Editing a minibinder against a nicotinamide-nucleotide amidohydrolase family protein

The target was a nicotinamide-nucleotide amidohydrolase family protein from an Actinomycetota bacterium, or possibly one domain of it.

Target sequence: MTEPSVATALIDSLRQSGLKLAVAESLTGGQVAAAIVDVPGASDVFLGGVVAYATAAKTGMLGLSPALLESRGAVDADVAAEMARSCAERFATSCGVSKDRVLGLSSTGVAGPASQDGKPAGTVYVAACLGESIQVLDFHFEGDRNQVREQATQSALGLAVSLLRQL

Starting binder sequence: MLTEEERREYAERIAENFYRFTGLRVLDDPEIIEGLAKMSDERIEELFKKVKKGEPSLEAALAIFDLLLERARR

Predicted complex (target, then binder):
């Protein structure tokens, strides 16, 4: 009766593909990682994640260019792409796994209620990086802060599943 | 075999499910609606059955994520 969660679908797809997963979160505050670890057997594929919430932490923890962050702000498609790429690379290196076998997944955006970086609340970018491929989706979600964060979480996971279904 | 009217109705219900799932409105996006309506009869009927009760459906939402990803790649 119950439809499998998007996180369950992601874990199953990663197993089938022989791939690992790393996440870099901002506005979602660890919710993506939490949804992943809720799935029994997630440790087969999930390497871990970073919550790079402050703009400076994106440079310090993920190596994003200060110039990029200064010019574009933290809520930006290129920032999301670099977060996904960097977390995949860093977790691959740290865990002794080929970078080509690690899917990096990222989220950044404005949960609200205030705007940020010239973007209204509900503005969200999610990105996925596998090998040389980087895909970014942008959204403008409705709802309060927690609704925006939950929608961002589901959208990051959905992007990952969709990318893997198209390999 | 579905008529064009039935296909559009099913596509709109699937798009409404995506909105309930994500908060993103795609009903006004003709490319997404057209992409849904071009699915085989079997596929779009399957997705419609999952959403017709008004409950969120992951599989229906993933069909729209597939279309969004295809567009992003162009």
């Amino acid at each position: 009766m119950t439809e499998p969660s998007v996180a369950t679908a992601l874990i199953d797809s990663l197993r089938q593909s022989g791939l690992k997963l790393a996440v870099a979160e901002s506005l979602t505050g660890g919710q993506v990682a939490a949804a992943i670890v809720d799935v029994p057997g997630a440790s087969d594929v999930f390497l871990g994640g970073v919550v790079a919430y402050a703009t400076a932490a994106k440079t310090g923890m993920l190596g994003l260019s200060p110039a990029l962050l200064e010019s574009r702000g933290a809520v930006d498609a290129d920032v999301a792409a670099e977060m996904a790429r960097s977390c995949a690379e860093r977790f691959a290196t740290s865990c002794g796994v080929s970078k080509d076998r690690v899917l990096g997944l990222s989220s950044t955006g404005v949960a609200g209620p205030a705007s940020q970086d010239g973007k209204p609340a509900g503005t969200v970018y999610v990105a996925a990086c596998l090998g040389e491929s980087i895909q970014v989706l942008d959204f403008h979600f409705e709802g309060d802060r927690n609704q925006v964060r939950e929608q961002a979480t589901q959208s990051a996971l959905g992007l990952a599943v969709s990318l893997l279904r198209q390999l | 075999m579905l008529t064009e009217e039935e296909r559009r109705e099913y596509a709109e219900r699937i798009a409404e499910n995506f909105y309930r799932f994500t908060g993103l409105r795609v009903l006004d996006d003709p490319e997404i609606i057209e992409g849904l309506a071009k699915m085989s009869d079997e596929r779009i009927e399957e997705l419609f059955k999952k959403v017709k009760k008004g409950e969120p459906s992951l599989e229906a939402a993933l069909a729209i994520f597939d279309l969004l990803l295809e567009r992003a790649r162009r």

All structures and binding effects here were computed, and only experiments could confirm them.

The first candidate put arginine in place of Tyr19 in the binder's first helix and tyrosine in place of Phe65 in its fourth. Its predicted grip was looser, so the starting design remained the incumbent. Arg19 lost the hydrogen bond to target Glu142. Tyr65 still lay against target Ser155 and Gly158 but left Leu137 and Phe139. Its hydroxyl may have been awkward to bury, though either edit could have been responsible.

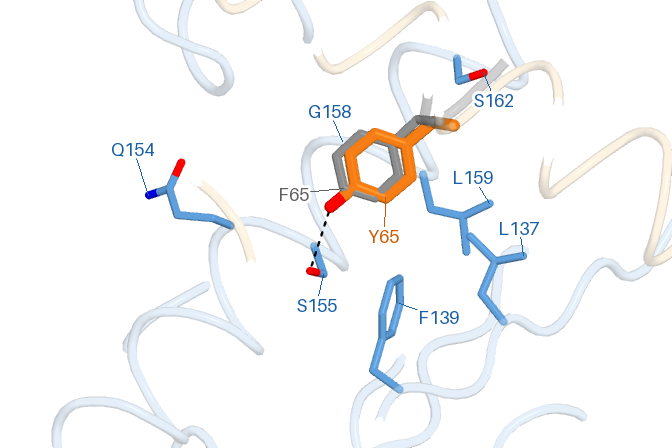
Tyrosine (orange) in place of binder Phe65 (gray), with target residues in blue, including Leu137, Phe139, Ser155 and Gly158. Only one of the repeated predictions is pictured each time, with dashes for its possible hydrogen bonds; the description keeps to bonds found in a majority of the models.

With glutamine in place of Phe65 and tyrosine in place of Asp66, the complex was predicted to form far less readily. The binder gave up both its packed ring and an aspartate that had hydrogen-bonded to target Ser162 and Gln166 and formed a salt bridge with Arg165. It could not be placed reliably, so its new contacts were unknown.

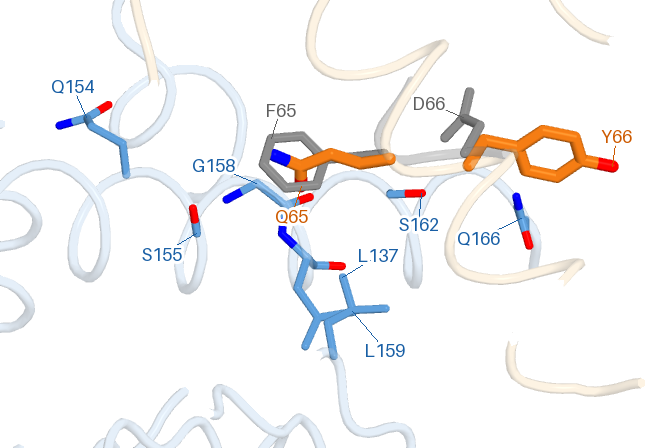
Glutamine in place of Phe65 and tyrosine in place of Asp66, overlaid on the earlier pose near target Gly158, Ser162 and Gln166.

Glutamate in place of Asp66 rendered the binder neither more nor less potent in predicted binding. The longer side chain kept the salt bridge to target Arg165 and lost the hydrogen bonds to Ser162 and Gln166. In this design, keeping the charge seemed to be enough.

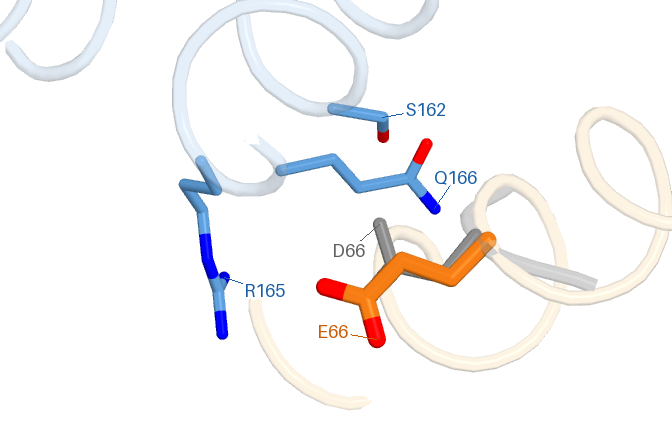
Glutamate in place of Asp66, beside target Ser162, Arg165 and Gln166.

Next came isoleucine in place of Leu58, at the start of the binder's fourth helix. One would have expected it to bind about as tightly as the incumbent. It kept the backbone hydrogen bond to target Glu3 and the packing against Glu3 and Val6, and also reached Pro4, while binder Phe65 left target Leu137. Either hydrophobic shape apparently served, and leucine stayed.

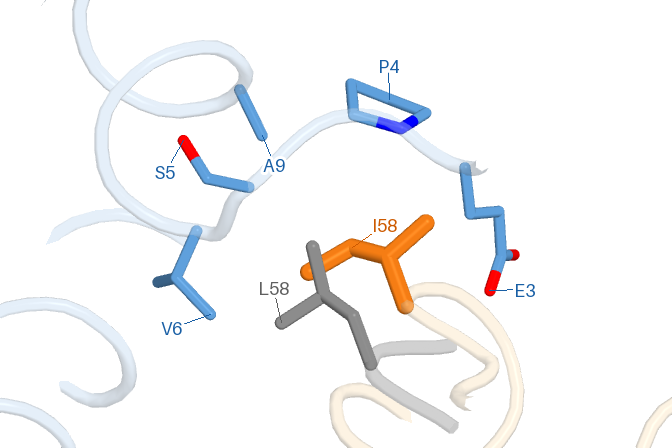
Isoleucine in place of Leu58, beside target Glu3, Pro4 and Val6.

With aspartate in place of Phe65 and isoleucine in place of Leu68, predicted binding went sharply down. Both original residues had rested on target Leu137, and no trustworthy arrangement emerged for their replacements. Burying a carboxylate where a nonpolar ring had sat was a plausible cost, but the two edits were not separated.

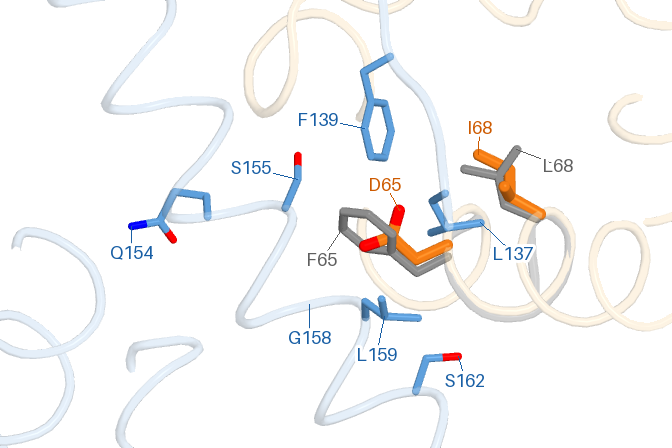
Aspartate in place of Phe65 and isoleucine in place of Leu68, overlaid on the earlier pose near target Leu137, Phe139 and Gly158.

The candidate with isoleucine in place of Leu24, in a binder loop, was a keeper, predicted to bind far better, and it became the incumbent. Leucine had touched target Phe139, whereas isoleucine lay against Phe141 and Gln151. Isoleucine branches closer to the backbone, which may have seated the loop better on this patch. The gain came even though binder Glu59 lost its backbone hydrogen bond to target Glu3, and binder Leu62 and Phe65 left target Gly158 and Leu137, respectively.

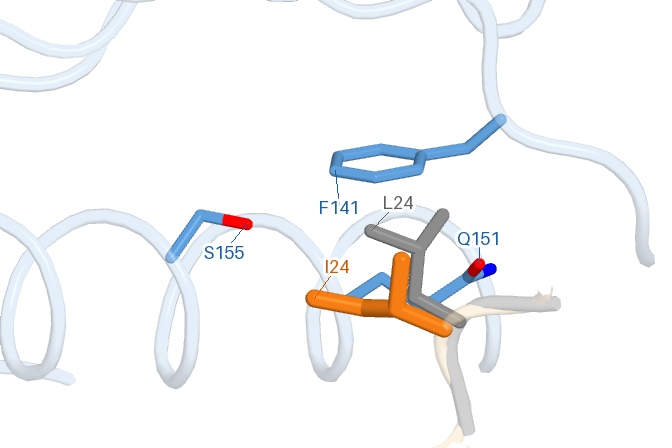
Isoleucine in place of Leu24, with the old binder overlaid on the new pose near target Phe141, Gln151 and Ser155.

With isoleucine in place of Leu69, in the fourth helix, the modelled grip was no tighter or looser than the incumbent's. The side chain stayed on target Gln135 and traded Ser162 for Leu159 and Leu163, while binder Arg73 switched from packing against Gln135 to hydrogen-bonding with it. More hydrophobic neighbours brought no evident benefit, so leucine remained.

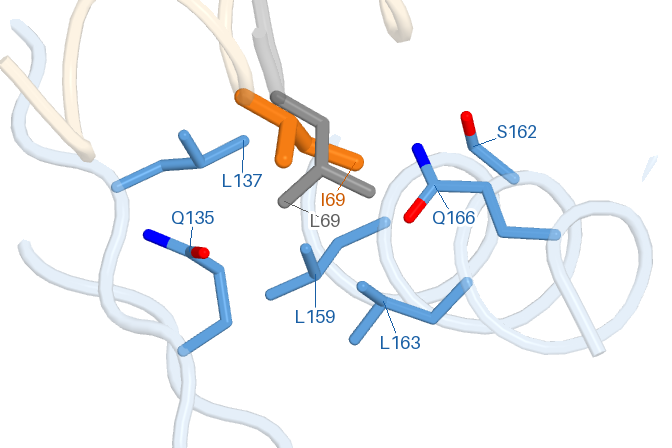
Isoleucine in place of Leu69, among target Gln135, Leu159, Ser162 and Leu163.

Glutamate in place of Asp66 then returned, now alongside Ile24, and the complex was predicted to form less readily. Again the salt bridge to target Arg165 survived and the hydrogen bond to Ser162 disappeared, while binder Arg73 gained one to target Gln135. The contacts did not reveal why the same edit was tolerated before and costly here.

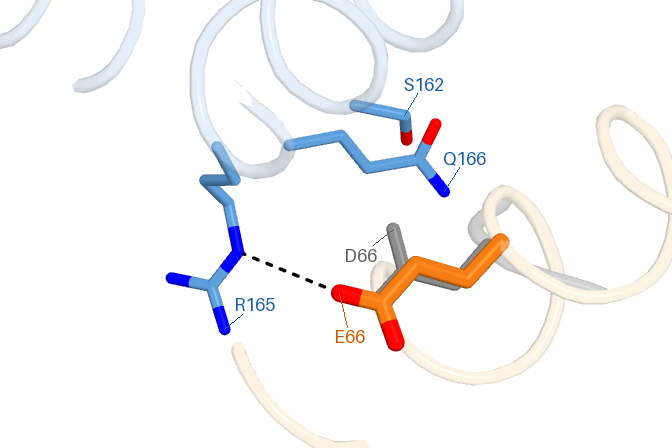
Glutamate in place of Asp66, with target Ser162, Arg165 and Gln166.

Glutamine in place of Leu62 and alanine in place of Arg73, both in the fourth helix, rendered the binder far less potent in computed binding. Gln62 still lay against target Val161 and Arg165, but brought a polar amide there. Ala73 only grazed target Gln135 and lost the hydrogen bond to Gln166. Among other shifts, binder Ile24 left target Gln151, and binder Glu59 lost its salt bridge to target Arg165 and approached the similarly charged Glu3. Neither edit could be blamed alone.

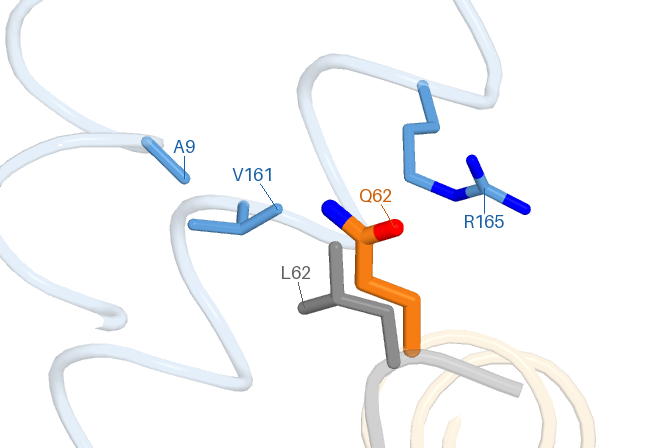
Glutamine in place of Leu62, near target Ala9, Val161 and Arg165.

One would have expected the candidate with threonine in place of Asp66 to bind more weakly than the incumbent. Uncharged threonine merely brushed target Ser162 and Gln166, giving up both the hydrogen bond to Ser162 and the salt bridge to Arg165. New contacts elsewhere, including a salt bridge from binder Lys50 to target Glu3, apparently did not compensate.

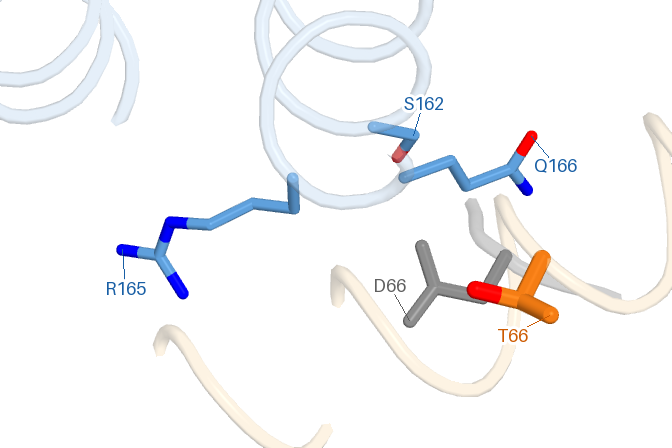
Threonine in place of Asp66, beside target Ser162, Arg165 and Gln166.

With lysine in place of Leu58, computed binding fell steeply. The backbone hydrogen bond to target Glu3 held, but the side chain left Pro4 and Val6 for Ala9. Binder Phe21 also left target Val6, and binder Glu59 lost its salt bridge to target Arg165. A charged side chain probably suited this small nonpolar patch poorly.

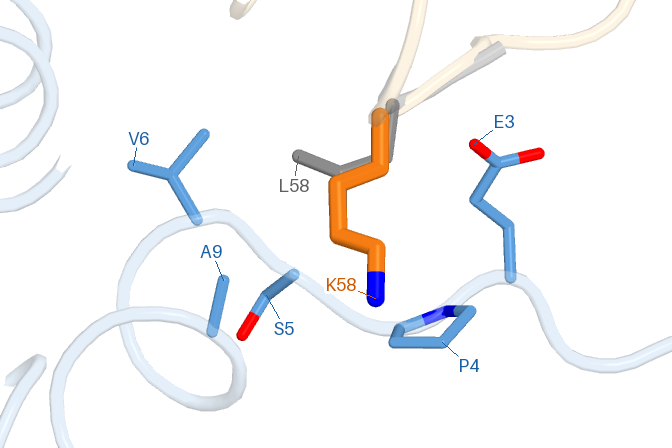
Lysine in place of Leu58, near target Glu3, Pro4, Val6 and Ala9.

The next candidate carried asparagine in place of Ser57, in the loop before the fourth helix, and valine in place of Ile64, within that helix. It was predicted to bind better, and both edits were kept. Position 57 only skimmed target Glu3 before and after, and position 64 had no lasting contact with the target. Binder Leu69 gained packing against target Gln166, perhaps through a small adjustment of the helix, but the edited residues' own contacts offered no explanation.

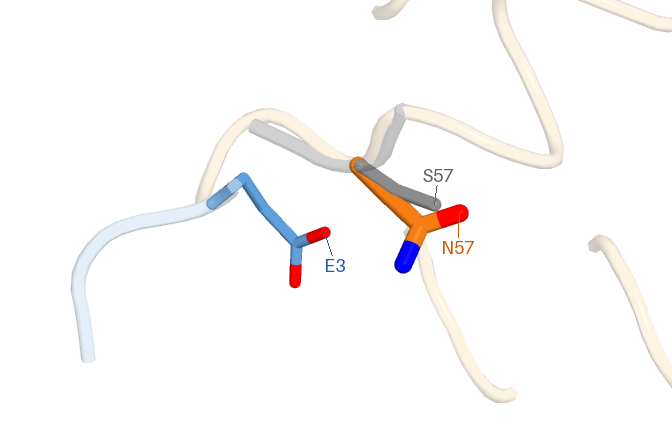
Asparagine in place of Ser57, near target Glu3.

With valine in place of Leu68, the predicted grip was much the same as before. The smaller side chain still reached Leu137 and Phe139 on the target's strand, although binder Arg73 stopped packing against target Gln135. This hydrophobic contact seemed to tolerate one carbon fewer, and the incumbent stood.

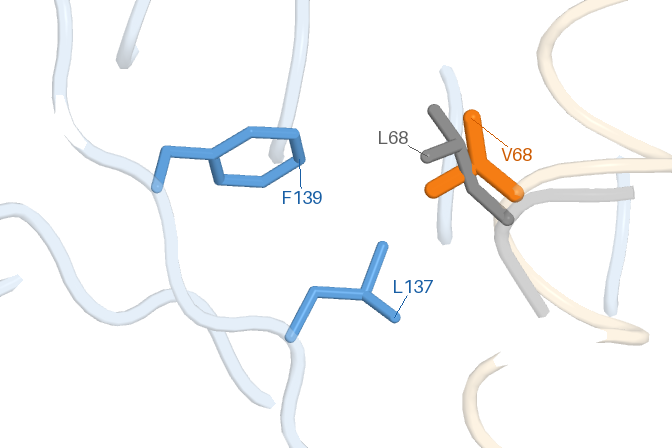
Valine in place of Leu68, beside target Leu137 and Phe139.

With glutamine in place of Arg73, the complex was predicted to form more readily, and this candidate became the incumbent. Like arginine, glutamine rested against target Gln135 and hydrogen-bonded to Gln166, so the contacts did not explain the gain. Possibly a shorter, neutral side chain did the same job while giving up less flexibility or hydration.

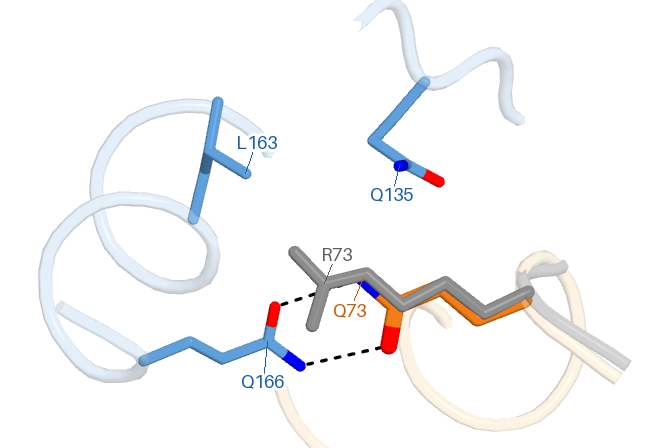
Glutamine in place of Arg73, among target Gln135, Leu163 and Gln166.

Glutamine in place of Leu58, together with valine in place of Leu68, rendered the binder far less potent in modelled binding. Gln58 touched target Pro4 and Ala9 but lost Val6 and Glu3, including the backbone hydrogen bond, and binder Phe21 left Glu3 too. Val68 kept its contacts and had been tolerated alone in the previous incumbent, making the polar residue at 58 the likelier cause.

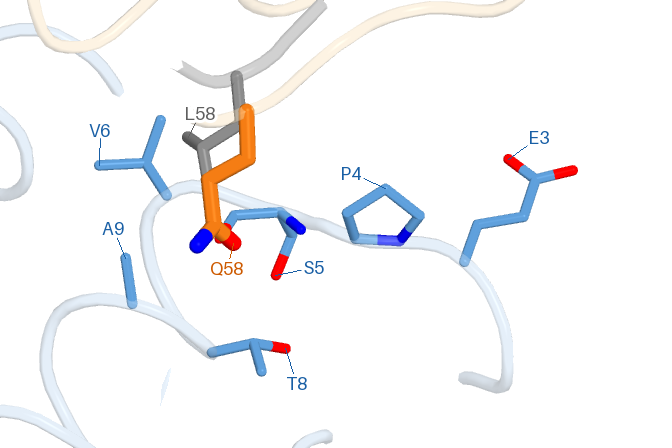
Glutamine in place of Leu58, near target Glu3, Pro4, Val6 and Ala9.

Methionine in place of Phe21, in the first helix, gave a candidate one would have expected to bind about as tightly as the incumbent. The ring had leaned on target Glu3 and Val6, whereas methionine made only glancing contact with Glu3, Pro4 and Gln154. Target Glu3 gained a salt bridge with binder Lys50 and packing with binder Pro56, which may have offset the loss. Phenylalanine stayed.

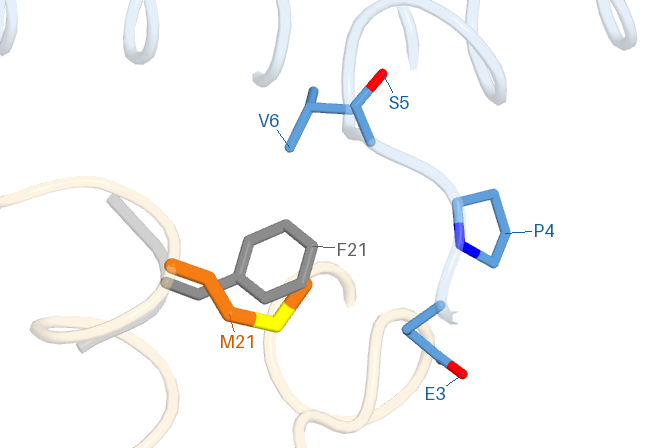
Methionine in place of Phe21, near target Glu3, Pro4 and Val6.

With lysine in place of Asp66, predicted binding went down. The hydrogen bonds to target Ser162 dwindled to a faint touch, the salt bridge to target Arg165 vanished, and binder Leu62 left that arginine too. A positive side chain was presumably a poor partner for a positive site.

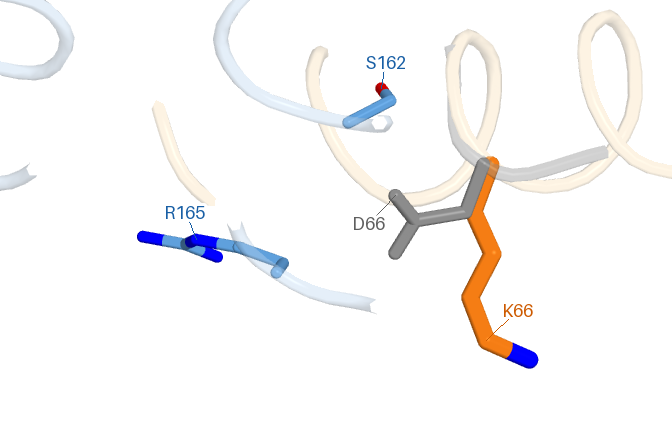
Lysine in place of Asp66, beside target Ser162 and Arg165.

The candidate with glutamine in place of Phe65 was one to drop, predicted to bind far worse. The ring had covered target Ser155 and Gly158, and without it no dependable bound structure emerged. Because glycine has no side chain, it leaves a hollow on a helix, which a flat, nonpolar ring probably filled better than a flexible amide could.

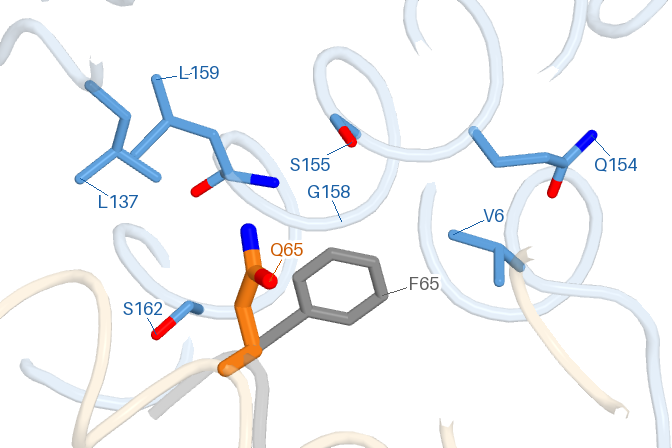
Glutamine in place of Phe65, with target residues including Leu137, Ser155 and Gly158.

The best design thus carried isoleucine in place of Leu24, asparagine in place of Ser57, valine in place of Ile64 and glutamine in place of Arg73. It was predicted to bind far better than the start, with a confidently modelled interface.

Final binder sequence: MLTEEERREYAERIAENFYRFTGIRVLDDPEIIEGLAKMSDERIEELFKKVKKGEPNLEAALAVFDLLLERAQR

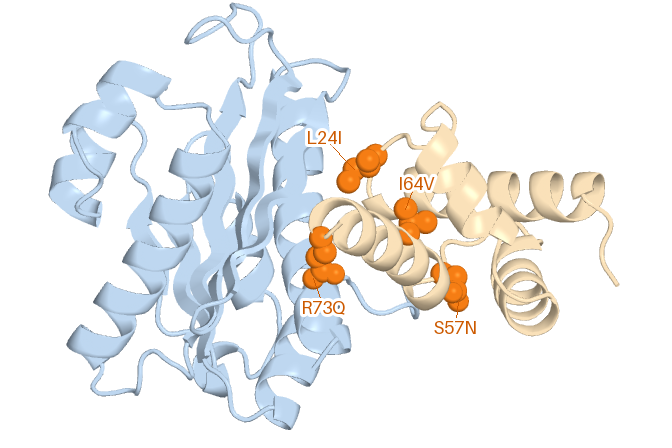
The whole final complex, with the target pale blue, the binder pale orange and the side chains that differ from the start as orange spheres.

The predictions favored a binder whose fourth helix carried most of the interface. They favored phenylalanine at 65 over target Ser155 and Gly158, leucine or isoleucine at 58 against target Pro4 and Val6, and aspartate at 66 to engage both target Ser162 and Arg165. Aliphatic residues at 62, 68 and 69 completed that face, with valine tolerated at 68 and isoleucine at 69, and glutamine was preferred to arginine at 73. Asn57 and Val64 were supported only as a pair. Away from that helix, isoleucine at 24 was strongly favored against target Phe141 and Gln151, while position 21 accepted phenylalanine or methionine.

The predictions argued against polar or charged side chains at binder positions 58 and 65, against removing or reversing the charge at 66, and against combining glutamine at 62 with alanine at 73. Even glutamate at 66 was an unreliable substitute, tolerated in one design and penalized in the next.